Researcher: The target is the putative HTH-type transcriptional regulator YbfI from Bacteroidota: MNFYKKEILRIKDDCYSNQWQIDTVIGLKNYIDNNFQENLNLDLFSRIRFVSKYHLLRLFKKYYGQTPNQYLIDKRIEKAKEYIKNGLTISETCYEVGFESLSSFSSLFKRKTGFTPRTYQKSNFR

The starting minibinder is: DEEYDELFDELIDLFEVAHQYGLDTSAIDPLAFAADDEEQKKALKKVSKDLPKIKKKLKKKINQ

Predicted structure:
């Protein structure tokens, strides 16, 4: 049995209402949707909502099935597909969606889609 | 994957309490910034190696 379980129950007893939790999670999702080009700043969001970043991680995973950063990465990859289809180069796409290196972008794109960005681009060339 | 979800929740609980007692919680960053499930599993393993040390420090703080 975890010796800190009494502390966890005390913290949860001081926790926010279910509605406030839902509003917080929706707010973080909307922030990511509108700012996916920028790196995730959980410390800033934590201060604005008066909620610990640990609680944000838990809540977001509870309601969306993934962490905020996983959601951000998926959003960036979704936009990357769109930008490649619209004629942007692989390099332009990488930096426009917010990745800081081509190697990171290519690796994540392949893991998320099953194709390298170059292969994806070629399959959509018409 | 239920196994990793339970570990995730346990780690979040521990780090939340550790933060309340003023302990350094930066060891959670690999977990927070994992990009997919494979990176998350790797991060969970890495953070889990620090658990005994964090728990020892926390127990000392709580008993003060």

Modeller: All the structures and binding effects here come from computation rather than measurement.

Researcher: Does making I12W and E39N in the binder compromise binding relative to the starting design, our reference?

Modeller: Yes, severely, in the prediction. Binder Ile12 nestles against target Tyr54, Leu57 and Arg58, while binder Glu39 forms a salt bridge with target Arg111. Tryptophan may be too bulky there, and asparagine has no charge, but the variant cannot be placed reliably, so the cause is uncertain.

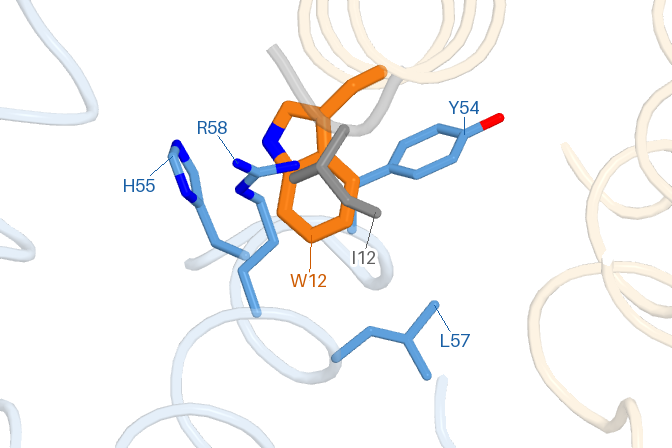
I12W is shown with the old side chain gray, the new one orange, and target Tyr54, His55, Leu57 and Arg58 blue. Each close-up shows one of several predicted models, with close polar atoms joined by dashes; the discussion ignores those that don't recur across predictions.

Researcher: True or false: F33Y with A35D would cost the binder some binding.

Modeller: False; it is predicted to gain binding, and this becomes the reference. In the binder's second helix, Tyr33 keeps phenylalanine's backbone hydrogen bond to target Asn69, adds packing against target Leu40 and Leu42, and bonds to the latter's backbone, presumably through its hydroxyl. In the following loop, Asp35 retains alanine's contacts with target Ile73 and Leu108, trading a backbone bond to target Lys112 for a hydrogen bond to Asn69. Either mutation could be responsible.

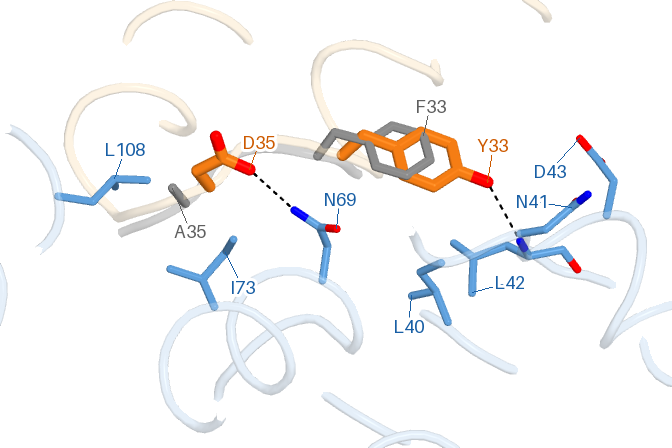
F33Y and A35D appear with target Leu40, Leu42, Asn69, Ile73 and Leu108.

Researcher: How would you rate E16D with Q40F for binding?

Modeller: Harmful, the prediction says. In the binder's first helix, Glu16 reaches target Ile11, Ser52, Tyr54, His55 and Arg58; the shorter aspartate keeps only Ser52 and Tyr54. Binder Gln40 merely grazes the target, and its replacement leans on target Lys61 and Thr67, but binder Asp5 loses its salt bridge to that lysine.

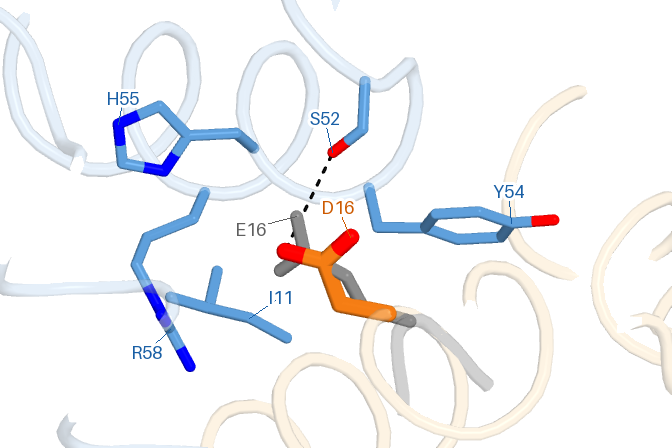
E16D is drawn beside target Ile11, Ser52, Tyr54, His55 and Arg58.

Researcher: If E16D went in with L51E instead, would the complex be more or less stable?

Modeller: About equally stable, as modelled, so the reference stands. This time binder Asp16 keeps target Ile11, Tyr54 and the Arg58 salt bridge, giving up the hydrogen bonds to Ser52 and His55, which suggests those are dispensable. Binder position 51 makes no lasting contact either way.

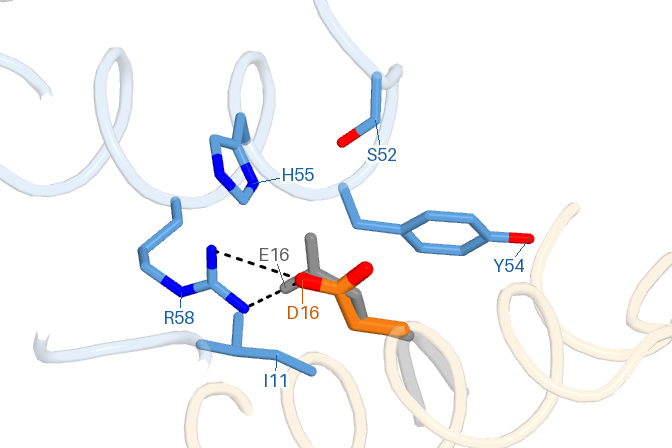
E16D is seen among target Ile11, Ser52, Tyr54, His55 and Arg58.

Researcher: Would it bind better or worse after Y4D and E16D?

Modeller: Better, by prediction, and both are carried forward. Binder Asp16 holds just target Tyr54 and Arg58, and binder position 4 has no consistent partner before or after. Nearby, binder Asp13 gains packing on target Lys12, and binder Val17 on target Ile11. The helix may sit more snugly, though the mutated residues' own contacts don't explain the gain.

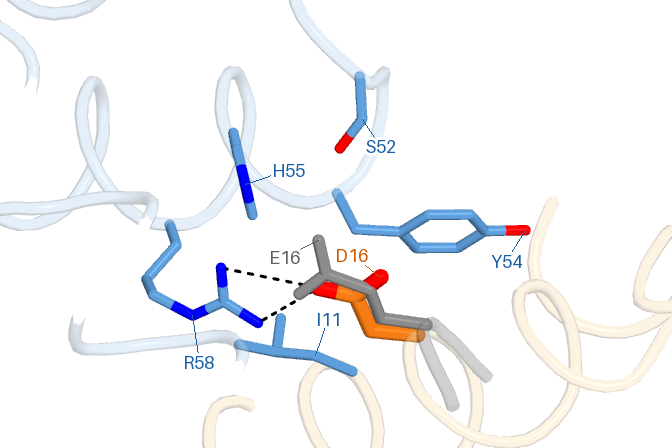
E16D is pictured with target Ile11, Tyr54 and Arg58.

Researcher: Does D13E with E38G compromise binding relative to this new reference?

Modeller: Yes, predicted binding falls sharply. Binder Asp13 lies against target Ile8 and Lys12 and pairs with the charges of both Lys12 and Arg58. Glutamate keeps only the arginine, so length seems to matter as well as charge. Gly38 also removes the binder's salt bridge from that position to target Arg111 and may loosen the third helix.

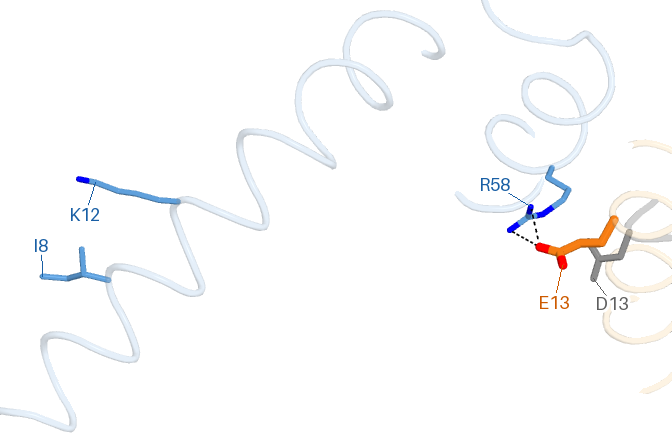
D13E is shown near target Ile8, Lys12 and Arg58.

Researcher: True or false: V17E with Q40F would cost some binding.

Modeller: True, a loss is expected. Binder Val17 fits against target Glu7, Ile8 and Ile11, whereas glutamate finds no hold, plausibly because a greasy patch beside an acid is unwelcoming to negative charge. Binder Phe40 swaps a hydrogen bond to target Gln70 for packing on Lys61 and Thr67. It has now appeared in two losing rounds, though never alone.

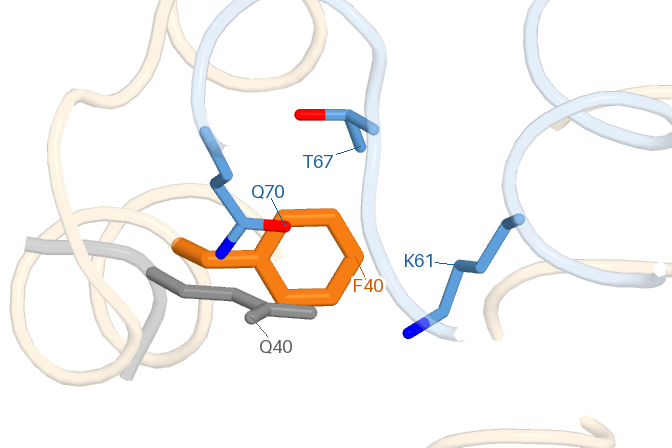
Q40F appears beside target Lys61, Thr67 and Gln70.

Researcher: Rate F8W with A32Y as a modification.

Modeller: Very harmful to computed binding. Binder Trp8 adds target Leu57 to phenylalanine's contacts with Lys61 and Thr67. Binder Ala32 touches only that leucine, while tyrosine spreads onto target Leu42, Lys53 and Tyr54 too. Yet binder Tyr33 loses its bond to the target's Leu42 backbone. Two larger rings converging on one leucine may push their neighbours out of position.

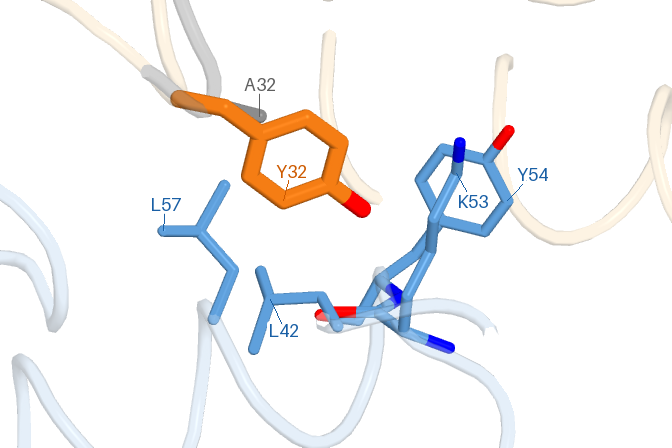
A32Y is drawn with target Leu42, Lys53, Tyr54 and Leu57.

Researcher: With D13Y and L58I, would the complex be more or less stable?

Modeller: Much less stable, as predicted. Binder Tyr13 forfeits aspartate's salt bridges to target Lys12 and Arg58 and settles on nothing else. In the binder's third helix, Leu58 rests on target Phe3, a contact the differently branched isoleucine fails to keep.

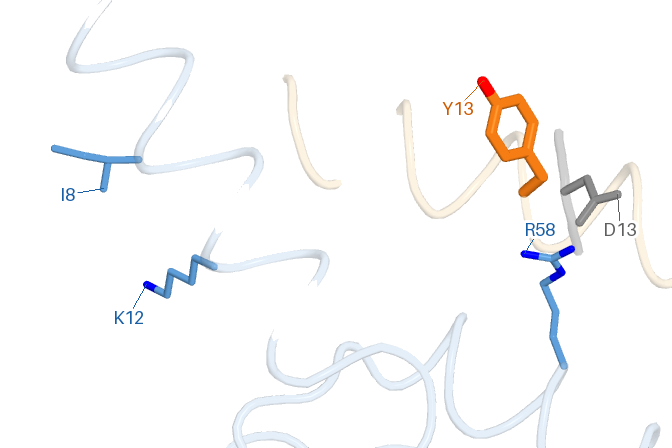
D13Y is pictured near target Ile8, Lys12 and Arg58.

Researcher: Would binding be better or worse after D35Y and K55L?

Modeller: Far worse, the modelling suggests. Binder Asp35 hydrogen-bonds to target Asn69, and binder Lys55 to target Tyr4. A large ring may not fit at the loop, and leucine's side chain cannot hydrogen-bond, but no trustworthy arrangement of the complex emerges to test either idea.

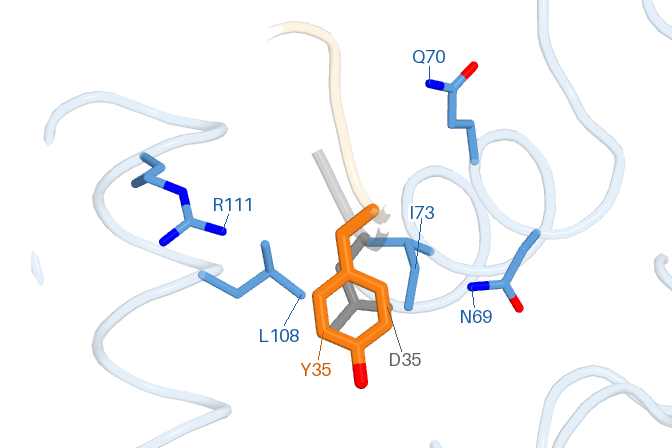
D35Y is shown with target Asn69, Ile73, Leu108 and Arg111.

Researcher: Does P30E with D50S compromise binding?

Modeller: No, it's a predicted improvement, and the reference takes on both. Binder positions 30 and 50 have no steady contact with the target before or after, so contacts don't explain it. Replacing proline might help the binder's second helix, but that is conjecture.

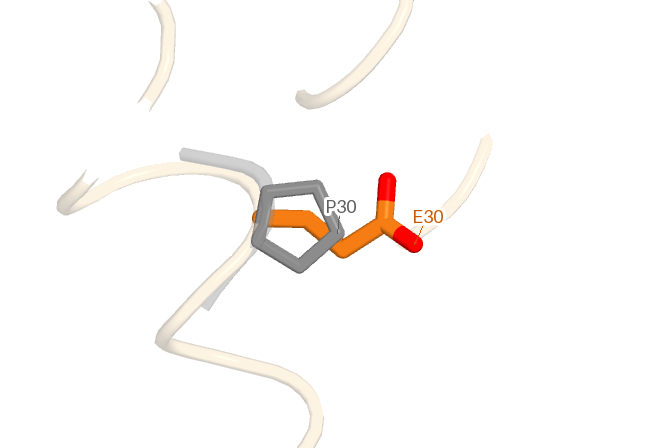
P30E is shown with no target residue near enough to draw.

Researcher: True or false: V17F with K59M would cost some binding.

Modeller: True, and the computed loss is large. Binder Phe17 loses valine's seat on target Glu7, Ile8 and Ile11, perhaps being too big for it. Binder Met59 drops lysine's contact with target Phe3. Binder Asp13 also parts from target Ile8 and Lys12, so the disturbance extends beyond the mutated sites.

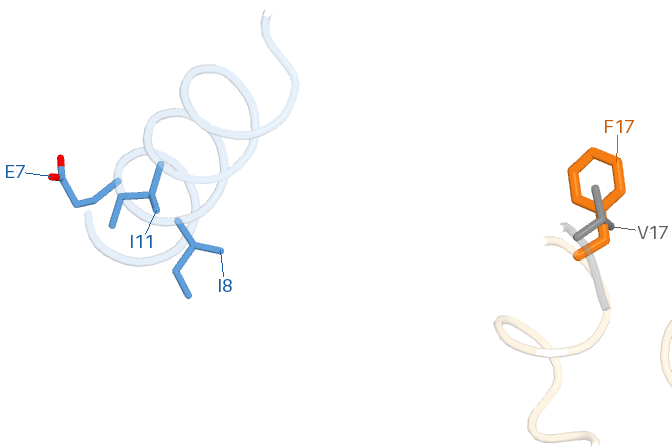
V17F appears with target Glu7, Ile8 and Ile11.

Researcher: How do you rate L58R with K59R?

Modeller: Strongly harmful to predicted binding. Binder Leu58 covers target Phe3 and Tyr4, and binder Lys59 also touches that phenylalanine. Neither arginine holds on, and binder Asp13 again loses target Ile8 and Lys12. Those aromatic rings probably prefer leucine's hydrocarbon surface to a charged group.

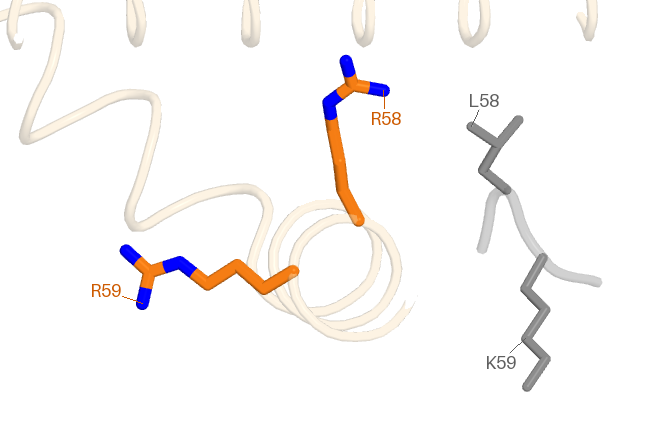
L58R and K59R are shown with the old binder laid onto the new pose and no target residue close enough to draw.

Researcher: If F15W and T25E went in, would the complex be more or less stable?

Modeller: Far less stable, by computation. Both original residues meet target Tyr54, binder Phe15 by packing and binder Thr25 by a hydrogen bond from a loop. Larger replacements may crowd that tyrosine, although the variant's placement is too uncertain to tell.

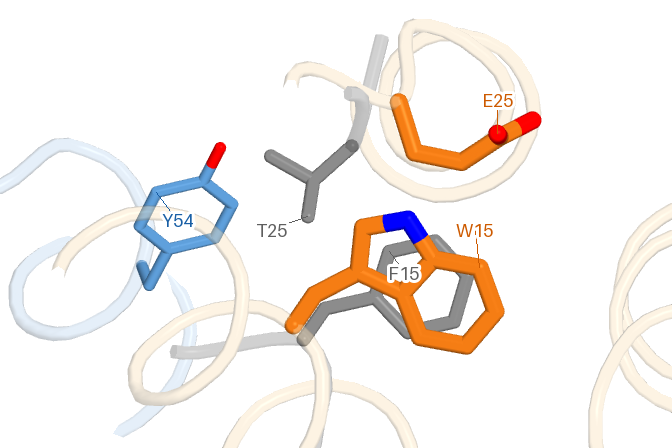
F15W and T25E are drawn with target Tyr54.

Researcher: Would it bind better or worse after D13L and H19E?

Modeller: Much worse, the prediction indicates. Binder Leu13 still touches target Ile8, Lys12 and Arg58 but cannot form aspartate's salt bridges. Binder Glu19 keeps histidine's packing on target Tyr54 and adds a hydrogen bond. The missing charge at 13 seems the likelier cause, though this round doesn't isolate it.

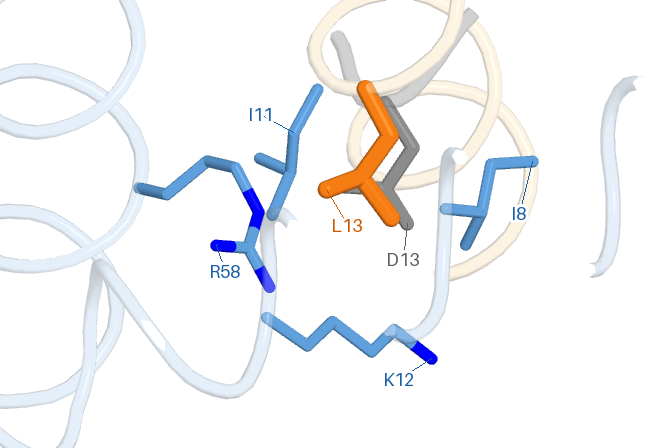
D13L is seen among target Ile8, Ile11, Lys12 and Arg58.

Researcher: Does Y33K with I62L compromise binding?

Modeller: Yes, a heavy loss is expected. Binder Tyr33 lies on target Leu40 and Leu42, where a flexible, charged lysine is probably a poor substitute. Binder Ile62 meets target Phe3 and Tyr4, where branching could matter. The variant yields no dependable structure of the complex, so its contacts are unknown.

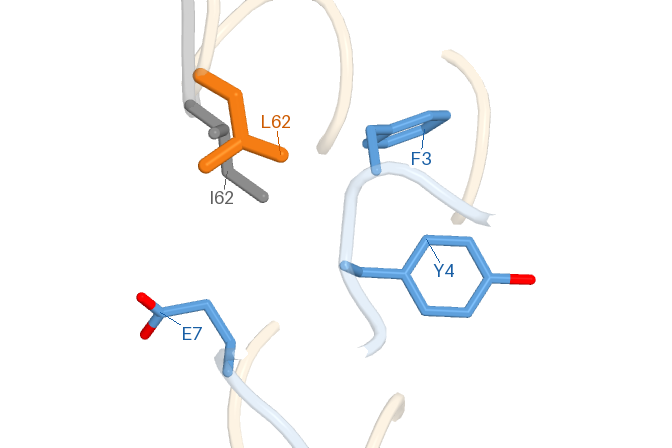
I62L appears near target Phe3, Tyr4 and Glu7, with the variant laid onto the earlier design's pose.

Researcher: True or false: V17E with Y21H would cost some binding.

Modeller: True; modelled binding drops steeply. Binder Val17 and Tyr21 both touch target Glu7, and the valine also meets target Ile8 and Ile11. Neither replacement keeps a contact, and binder Asp13 loses its bridge to target Lys12. Repulsion between the new glutamate and the target's may contribute.

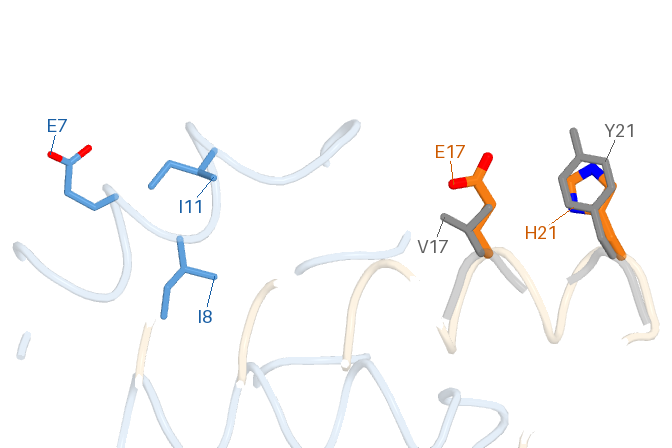
V17E and Y21H are pictured with target Glu7, Ile8 and Ile11.

Researcher: Which design comes out best overall?

Modeller: The one carrying Y4D, E16D, P30E, F33Y, A35D and D50S, predicted to bind far better than the start: DEEDDELFDELIDLFDVAHQYGLDTSAIDELAYADDDEEQKKALKKVSKSLPKIKKKLKKKINQ

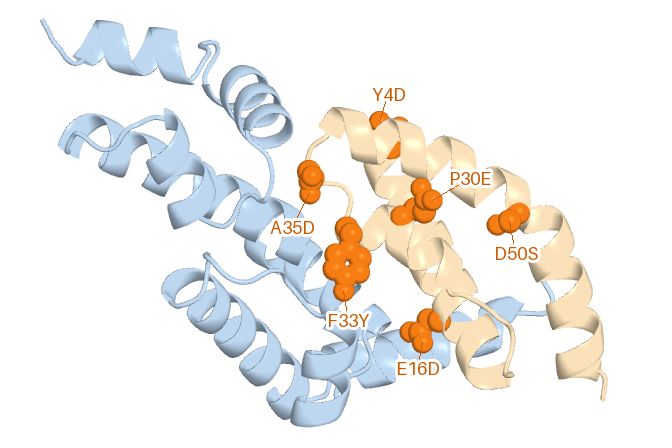
The whole final complex is shown with the target pale blue, the binder pale orange and the side chains that differ from the start as orange spheres.

Researcher: So what does this target want from a binder?

Modeller: Mutations come in pairs here, so individual preferences are inferred. On the binder's first helix, the predictions favor aspartate at 13 for target Lys12 and Arg58, an acid at 16 for the same arginine, and a compact hydrophobic residue at 17 against target Ile8 and Ile11. Binder Ile12, Phe15, His19, Thr25 and Ile28 surround target Tyr54, with a small binder Ala32 beside target Leu57.

They also favor tyrosine at binder position 33 for target Leu40 and Leu42, a short hydrogen-bonding residue at 35 for target Asn69, and acids at 36 and 38 for target Arg111. On the third helix, binder Lys55, Leu58, Lys59 and Ile62 supply aliphatic surface for target Phe3 and Tyr4.

The predictions argue against bulkier residues around target Tyr54 and Leu57, lengthening or neutralizing binder Asp13, putting an acid or a ring at binder position 17, and adding charge at binder positions 33 or 58.